Nanobody recognition of ribosomal protein uL22

The target was uL22, a protein of the large ribosomal subunit, from Spirochaetota.

Target sequence: MEAKKGYKAFAKNLPMSPFKIRPIADNIRRKPYSEAIAILENLPNKGAKFLKKVIQSAAANALNQNNMLDEDSLYIKELMVDGGPIQKRMWPRSRGRADRLLKRSSHISVVVEEIGAGE

Starting nanobody: QVQLVESGGGLVQAGASLRLSCAASGSIDDGYYNRFGWYRQAPGKQRELVAAISTRTGKANYADSVKGRFTISRDRAKNMVYLQMNSLKPEDTAVYYCNFRRLYIESSDESWGQGTQVTVSS

Folding the sequences together gives this model.
Amino acid sequence: MEAKKGYKAFAKNLPMSPFKIRPIADNIRRKPYSEAIAILENLPNKGAKFLKKVIQSAAANALNQNNMLDEDSLYIKELMVDGGPIQKRMWPRSRGRADRLLKRSSHISVVVEEIGAGE
Amino acid sequence: QVQLVESGGGLVQAGASLRLSCAASGSIDDGYYNRFGWYRQAPGKQRELVAAISTRTGKANYADSVKGRFTISRDRAKNMVYLQMNSLKPEDTAVYYCNFRRLYIESSDESWGQGTQVTVSS
């Protein structure tokens, strides 16, 4: 049985730094689903696309579990962007030497909930 | 406050149709997250949501038990909400209530009508 408060989705090991995703997440946290999607659709960057996909997945879970819901009845209750594994890579720079490069990743967790349920 | 008055209930034979009406009065802002709904309560059972319609988008949702037979609609100009009930069955017998919910992020306001009896005989 699902948690009574919300519907969840996760994306792990996204190939993007959490520092690039978090400002976008901050702008949509606690907003109605329809408004959050509209904001993300007007942003051309990859971080907005990742957030959109995860949020849409949470909404789809909600609609599949309760056929009396629609997208207009949901809001972004929780939205967390955590750092994932950091990979150190060696990049050739000149013969016999290499630079270290950091490859950051992110995890996104979303909870959507029915608007007005907090009564 | 929104006030709701239902009408159109009655006694009908199985297979017949009825149309319930709900007259809404008061301040309604279609730009907000509001919903009209029809609920029903049969004797000895809990009140259940049958159909709902968003005032902002006009999207309707239905309980599985009535899907394909019932249609909720709204006349915005007249501030009326309707429930068209086709192919009625004895198990549809209940008191039907019109409901309005004004939704805020973490709370809601509700208004209820007094109810109208629908009885479907075999």

The site comprised the target's loop residues R30, P32 and N67–D70, helical S34, D72 and S73, strand residue Y75, and the tail from I115 onward. Numbering runs sequentially along each chain, without an antibody scheme. However plausible, the structures and binding effects described here were computed rather than measured. Each mutant was compared with the baseline, the best design up to that point.

1. The first mutation was S107→R in the nanobody's CDR3, where contacts were unknown because the starting design had no reliable modelled placement. The binder carrying it was predicted to underperform the baseline. It also lacked a reliable placement, leaving no structural explanation, and was dropped.

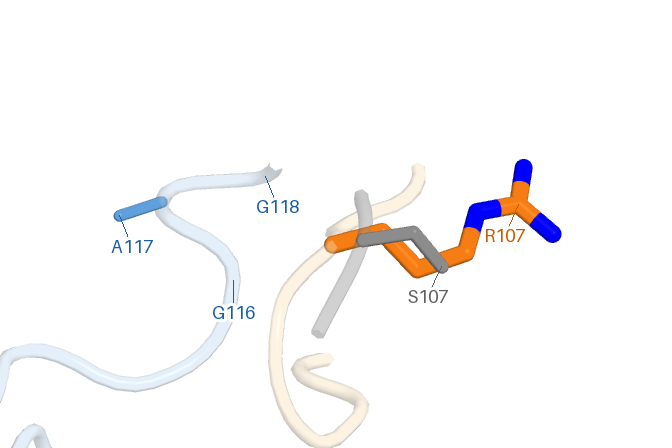
S107→R near target G116, A117 and G118, with the old side chain gray, the new one orange and target residues blue. The close-ups each come from a single predicted structure, whose polar contacts are dashed; the text counts only contacts that most of the models share.

2. S54→N changed a CDR2 serine whose contacts were likewise unknown. Its predicted effect was to improve binding. A defined complex emerged, with N54 hydrogen-bonded to target D70 and D72. Asparagine reaches farther than serine, and its amide probably suited these carboxylates as a donor. N54 entered the baseline.

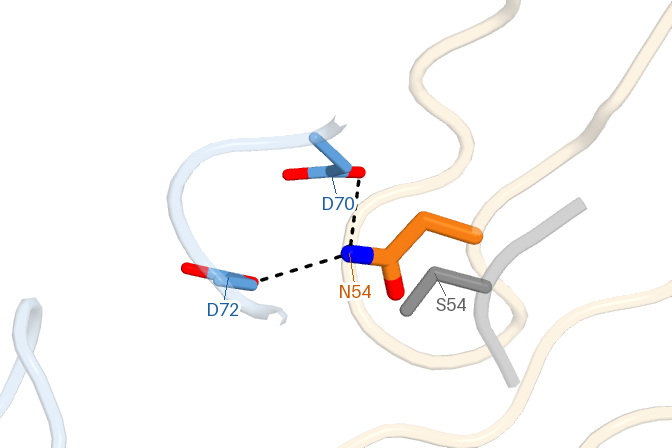
S54→N with target D70 and D72.

3. Y32→V replaced a CDR1 tyrosine that rested against target P32. Modelled binding after the mutation was stronger. Valine kept that contact and added target I115, suggesting that a compact hydrophobic group fitted these nonpolar neighbours better. V32 was retained.

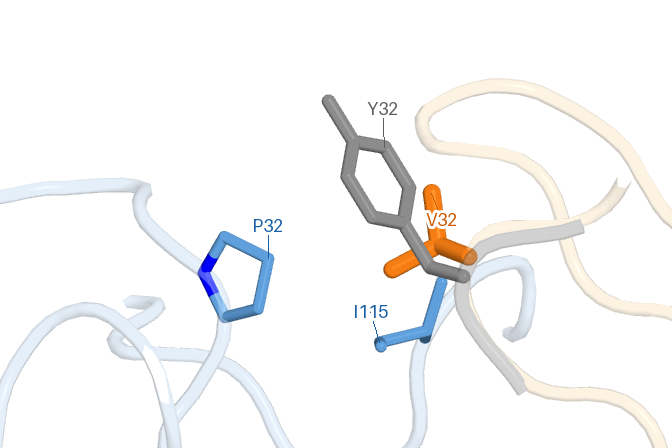
Y32→V with target P32 and I115.

4. K59→Y and N61→G in CDR2 were combined with S107→T. K59 had grazed target L63 and D70, N61 had lain against M68, and S107 had brushed G116. This mutant was predicted to bind less well and was set aside. Y59 met target L69 and D70 and hydrogen-bonded to the L69 backbone, but G61 only skimmed N67 and M68, and T107 made no lasting contact. Binder V32 also lost I115, Y33 lost D70, and R101 lost its salt bridge to E114. These scattered losses may have outweighed the local gain.

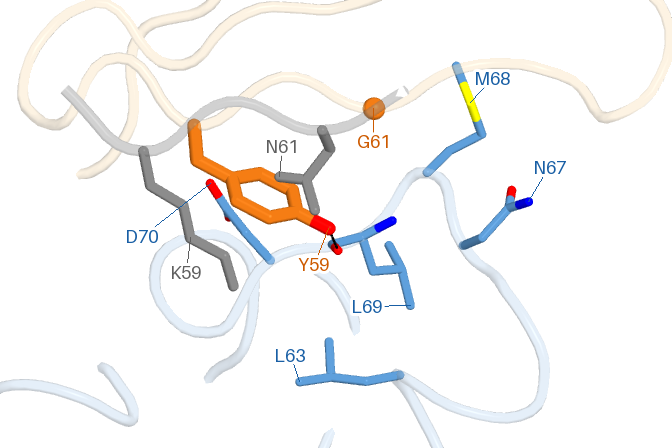
K59→Y and N61→G with target L63 and N67–D70.

5. Y33→Q in CDR1 accompanied L103→I and Y104→F in CDR3. The binder's Y33 had covered target D70, D72 and S73, L103 had leaned on E114 and I115, and Y104 had lightly touched I115 and G116. Together the mutations sharply reduced predicted binding and were rejected. No dependable placement remained. Loss of the broad ring at position 33 was a plausible cause, though it was not isolated.

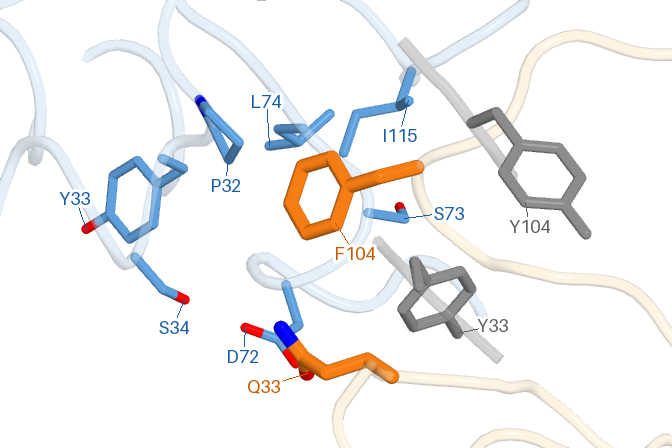
Y33→Q and Y104→F, overlaid on the earlier design's pose, with target P32–S34, D72–L74 and I115.

6. Y33→H, L103→F and S108→D altered the same contacts at positions 33 and 103, plus a CDR3 serine that grazed target G116. Computed binding was much weaker, and the baseline stood. The complex was again poorly defined. Histidine's smaller ring may have been an inadequate substitute for tyrosine, but either CDR3 mutation could have contributed.

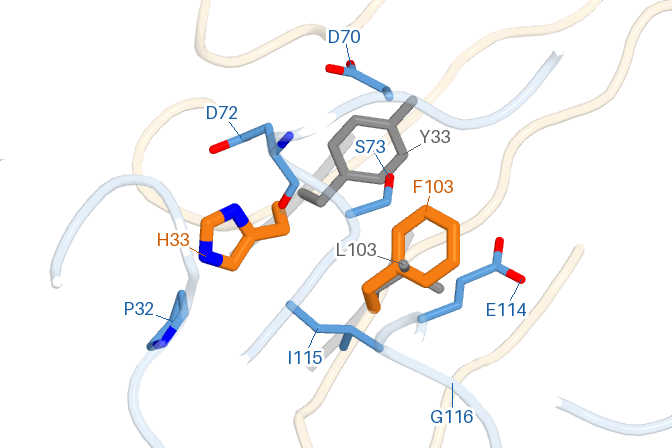
Y33→H and L103→F with target P32, D70, D72, S73 and E114–G116.

7. R101→F and S107→Y replaced the CDR3 arginine paired with target E114 and the serine beside G116. The binder carrying both was predicted to fall far short of the baseline and was discarded. Without a credible placement, it gave no evidence on whether the missing charge, the added bulk or something else was responsible.

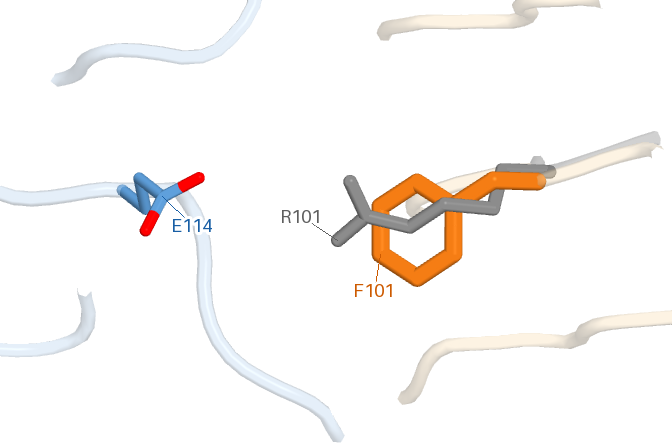
R101→F with target E114.

8. D30→G in CDR1 joined L103→G and S107→Y. D30 had made no steady contact, L103 had rested on target E114 and I115, and S107 had brushed G116. The set improved predicted binding and became the baseline. G30 remained free of the target, while G103 and Y107 only skimmed I115 and G116, respectively. Elsewhere, binder Y33 reached I115, and N61 and R101 gained hydrogen bonds to the backbones of N67 and I115. Removing the leucine may have let neighbouring residues settle closer, although no single mutation could be credited.

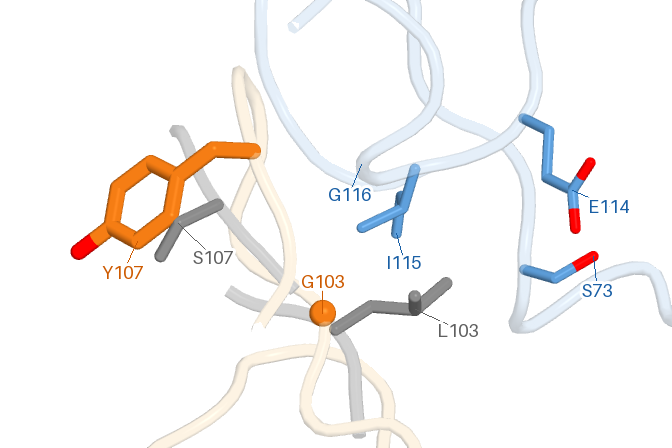
L103→G and S107→Y with target S73 and E114–G116.

9. V32→Y, Y33→L and N61→F came next. V32 had contacted target P32 and I115, and Y33 had spanned D70, D72, S73 and I115. N61 had lain against M68 while bonding to the N67 backbone. Predicted binding was far weaker, and none was kept. The model found no trustworthy placement. Reversing the favorable valine mutation and removing the ring at position 33 were both likely liabilities, while the part played by F61 was unclear.

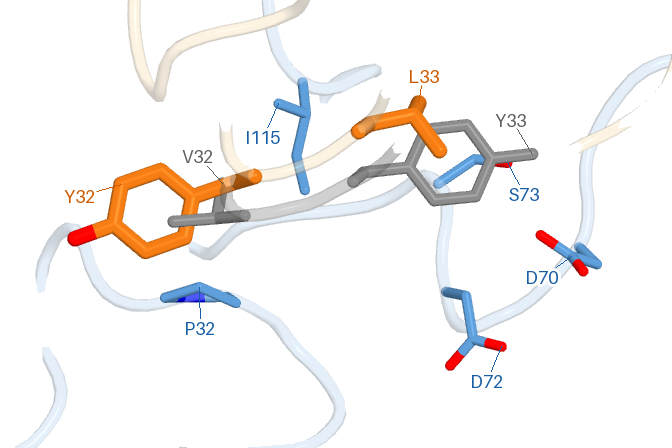
Y33→L and V32→Y with target P32, D70, D72, S73 and I115.

10. G58→D in CDR2 was paired with R101→F. G58 had no stable contact, whereas R101 held the salt bridge to target E114 and a hydrogen bond to the I115 backbone. This mutant was predicted to outperform the baseline and replaced it. D58 gained no steady partner, F101 merely grazed I115 and G116, and N61 lost its bond to N67, so the contacts did not explain the gain. The salt bridge was apparently dispensable here. F101 and Y107, unfavorable together in mutant 7, now coexisted, perhaps because G103 left more room.

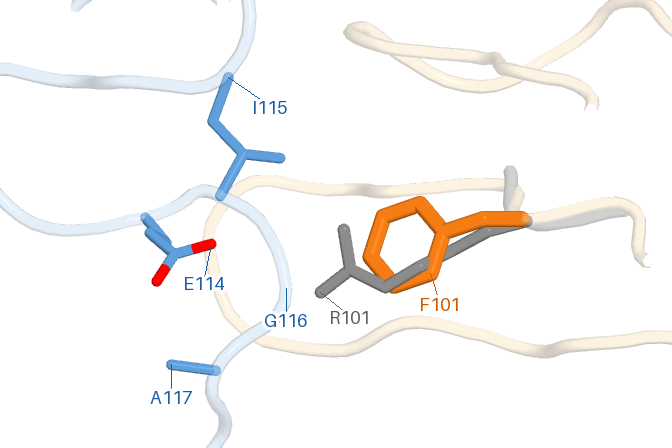
R101→F with target E114–A117.

11. Y33→G was combined with T57→R in CDR2 and I105→F in CDR3. Y33 had bridged the target's D70–S73 region and I115, and T57 had brushed D72. I105 had nestled against P32 and Y75, bonding backbone to backbone with G116. The mutations greatly reduced modelled binding and were abandoned. G33 made a main-chain hydrogen bond with target D72, R57 formed salt bridges to E71 and D72, and F105 exchanged P32 for R30. Binder K59 and N61 gained contact with D70, but V32 moved from I115 to D72, and Y104 lost its backbone bond to G116. New polar contacts apparently could not compensate for the disrupted packing.

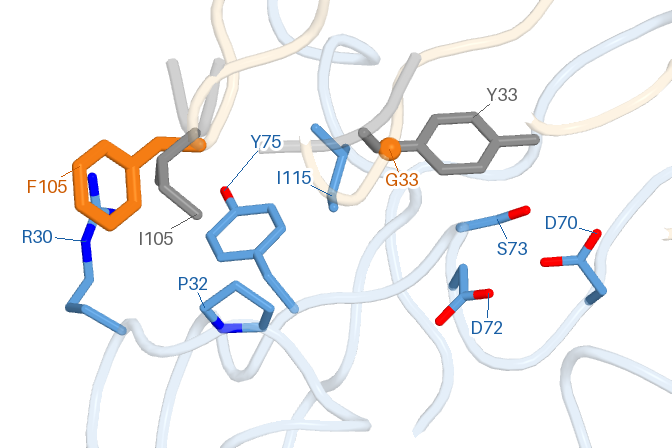
I105→F and Y33→G with target R30, P32, D70, D72, S73, Y75 and I115.

12. Y104→Q and S108→D changed CDR3 residues that both hydrogen-bonded to the backbone of target G116. Predicted binding was about the same, and the baseline was unchanged. Q104 preserved its bond, which used main-chain atoms and so probably did not require tyrosine. D108 stayed against G116 but lost the bond. Added contacts of binder N54 with D70 and I105 with K31 may have offset that loss.

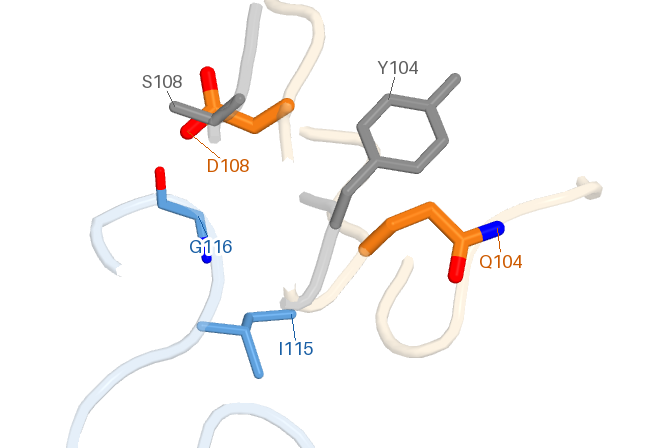
Y104→Q and S108→D with target I115 and G116.

13. Y33→P alone replaced the tyrosine lying across target D70, D72, S73 and I115. The binder carrying it was predicted to perform far worse and was rejected. No reliable complex was obtained. This isolated position 33 as sensitive, although proline could have distorted the loop as well as removing the ring.

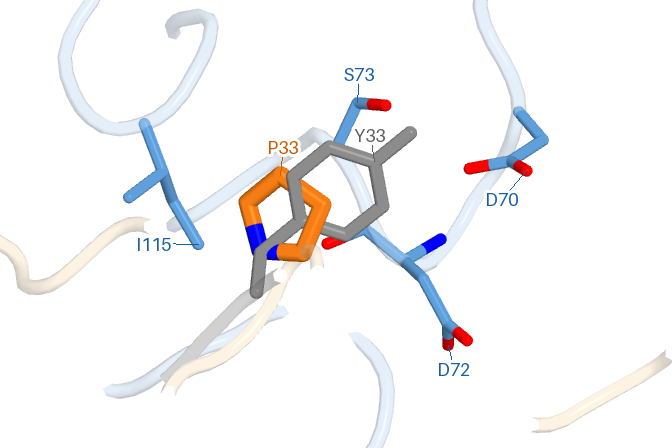
Y33→P with target D70, D72, S73 and I115.

14. Y33→V, Y104→F and S108→K altered that same tyrosine and the CDR3 residues bonded to target G116. Their effect was a large drop in computed binding, and they were not retained. V33 reached only I115. F104 kept its backbone bond, but K108 just grazed G116, and binder I105 lost its bond there. New links from binder R35 to E114 and N61 to the L69 backbone did not suffice. Valine was probably too short to span the surface that tyrosine had covered.

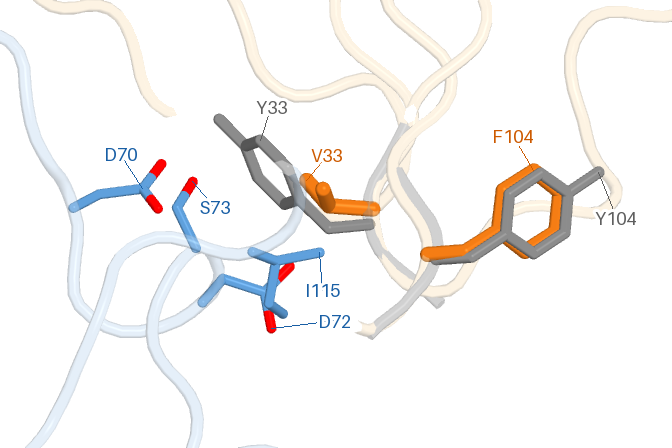
Y33→V and Y104→F with target D70, D72, S73 and I115.

15. N34→R changed a CDR1 residue without steady contact, while R56→K changed a CDR2 arginine salt-bridged to target D72. Predicted binding was essentially unchanged, and neither was adopted. Neither new residue engaged the target consistently, suggesting that this salt bridge contributed little.

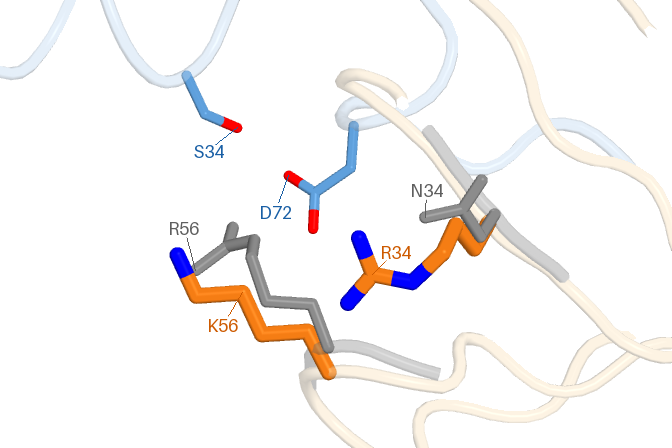
R56→K and N34→R with target S34 and D72.

The best design was mutant 10, carrying D30→G, Y32→V, S54→N, G58→D, R101→F, L103→G and S107→Y. It was predicted to bind far better than the starting nanobody, with moderate confidence in the interface.

Final nanobody: QVQLVESGGGLVQAGASLRLSCAASGSIDGGVYNRFGWYRQAPGKQRELVAAINTRTDKANYADSVKGRFTISRDRAKNMVYLQMNSLKPEDTAVYYCNFFRGYIEYSDESWGQGTQVTVSS

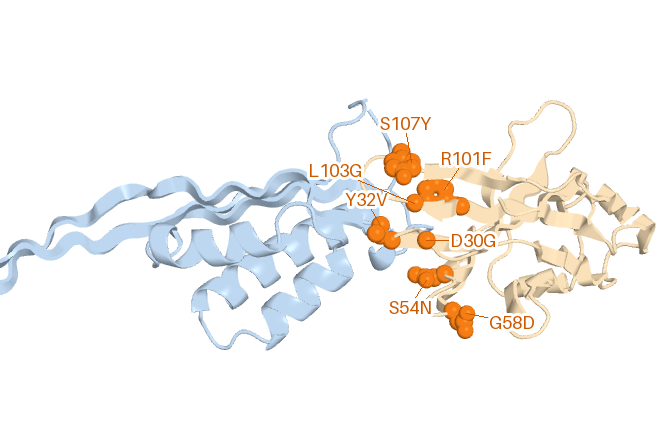
The final complex, with the target pale blue, the binder pale orange and side chains that differ from the start as orange spheres.

The predictions favored tyrosine at binder position 33, spanning target D70, D72, S73 and I115. Every mutant lacking it fared far worse, though most carried other mutations. They also favored compact, hydrophobic V32 against I115 and the amide of N54 beside D70 and D72. In CDR3, positions 104 and 105 held target G116 through their backbones, with apparent latitude in the side chain at 104, and S108 added a seemingly optional hydrogen bond. The aliphatic I105 lay against P32 and Y75.

Around this core, binder L49 and N61 rested on target M68, D64 hydrogen-bonded to N67, and E106 paired with R30, although none was tested alone. The salt bridges from positions 56 and 101 appeared expendable. The models argued against restoring bulk at position 32, replacing Y33, or trading packing against I115 and backbone bonds to G116 for additional charge pairs.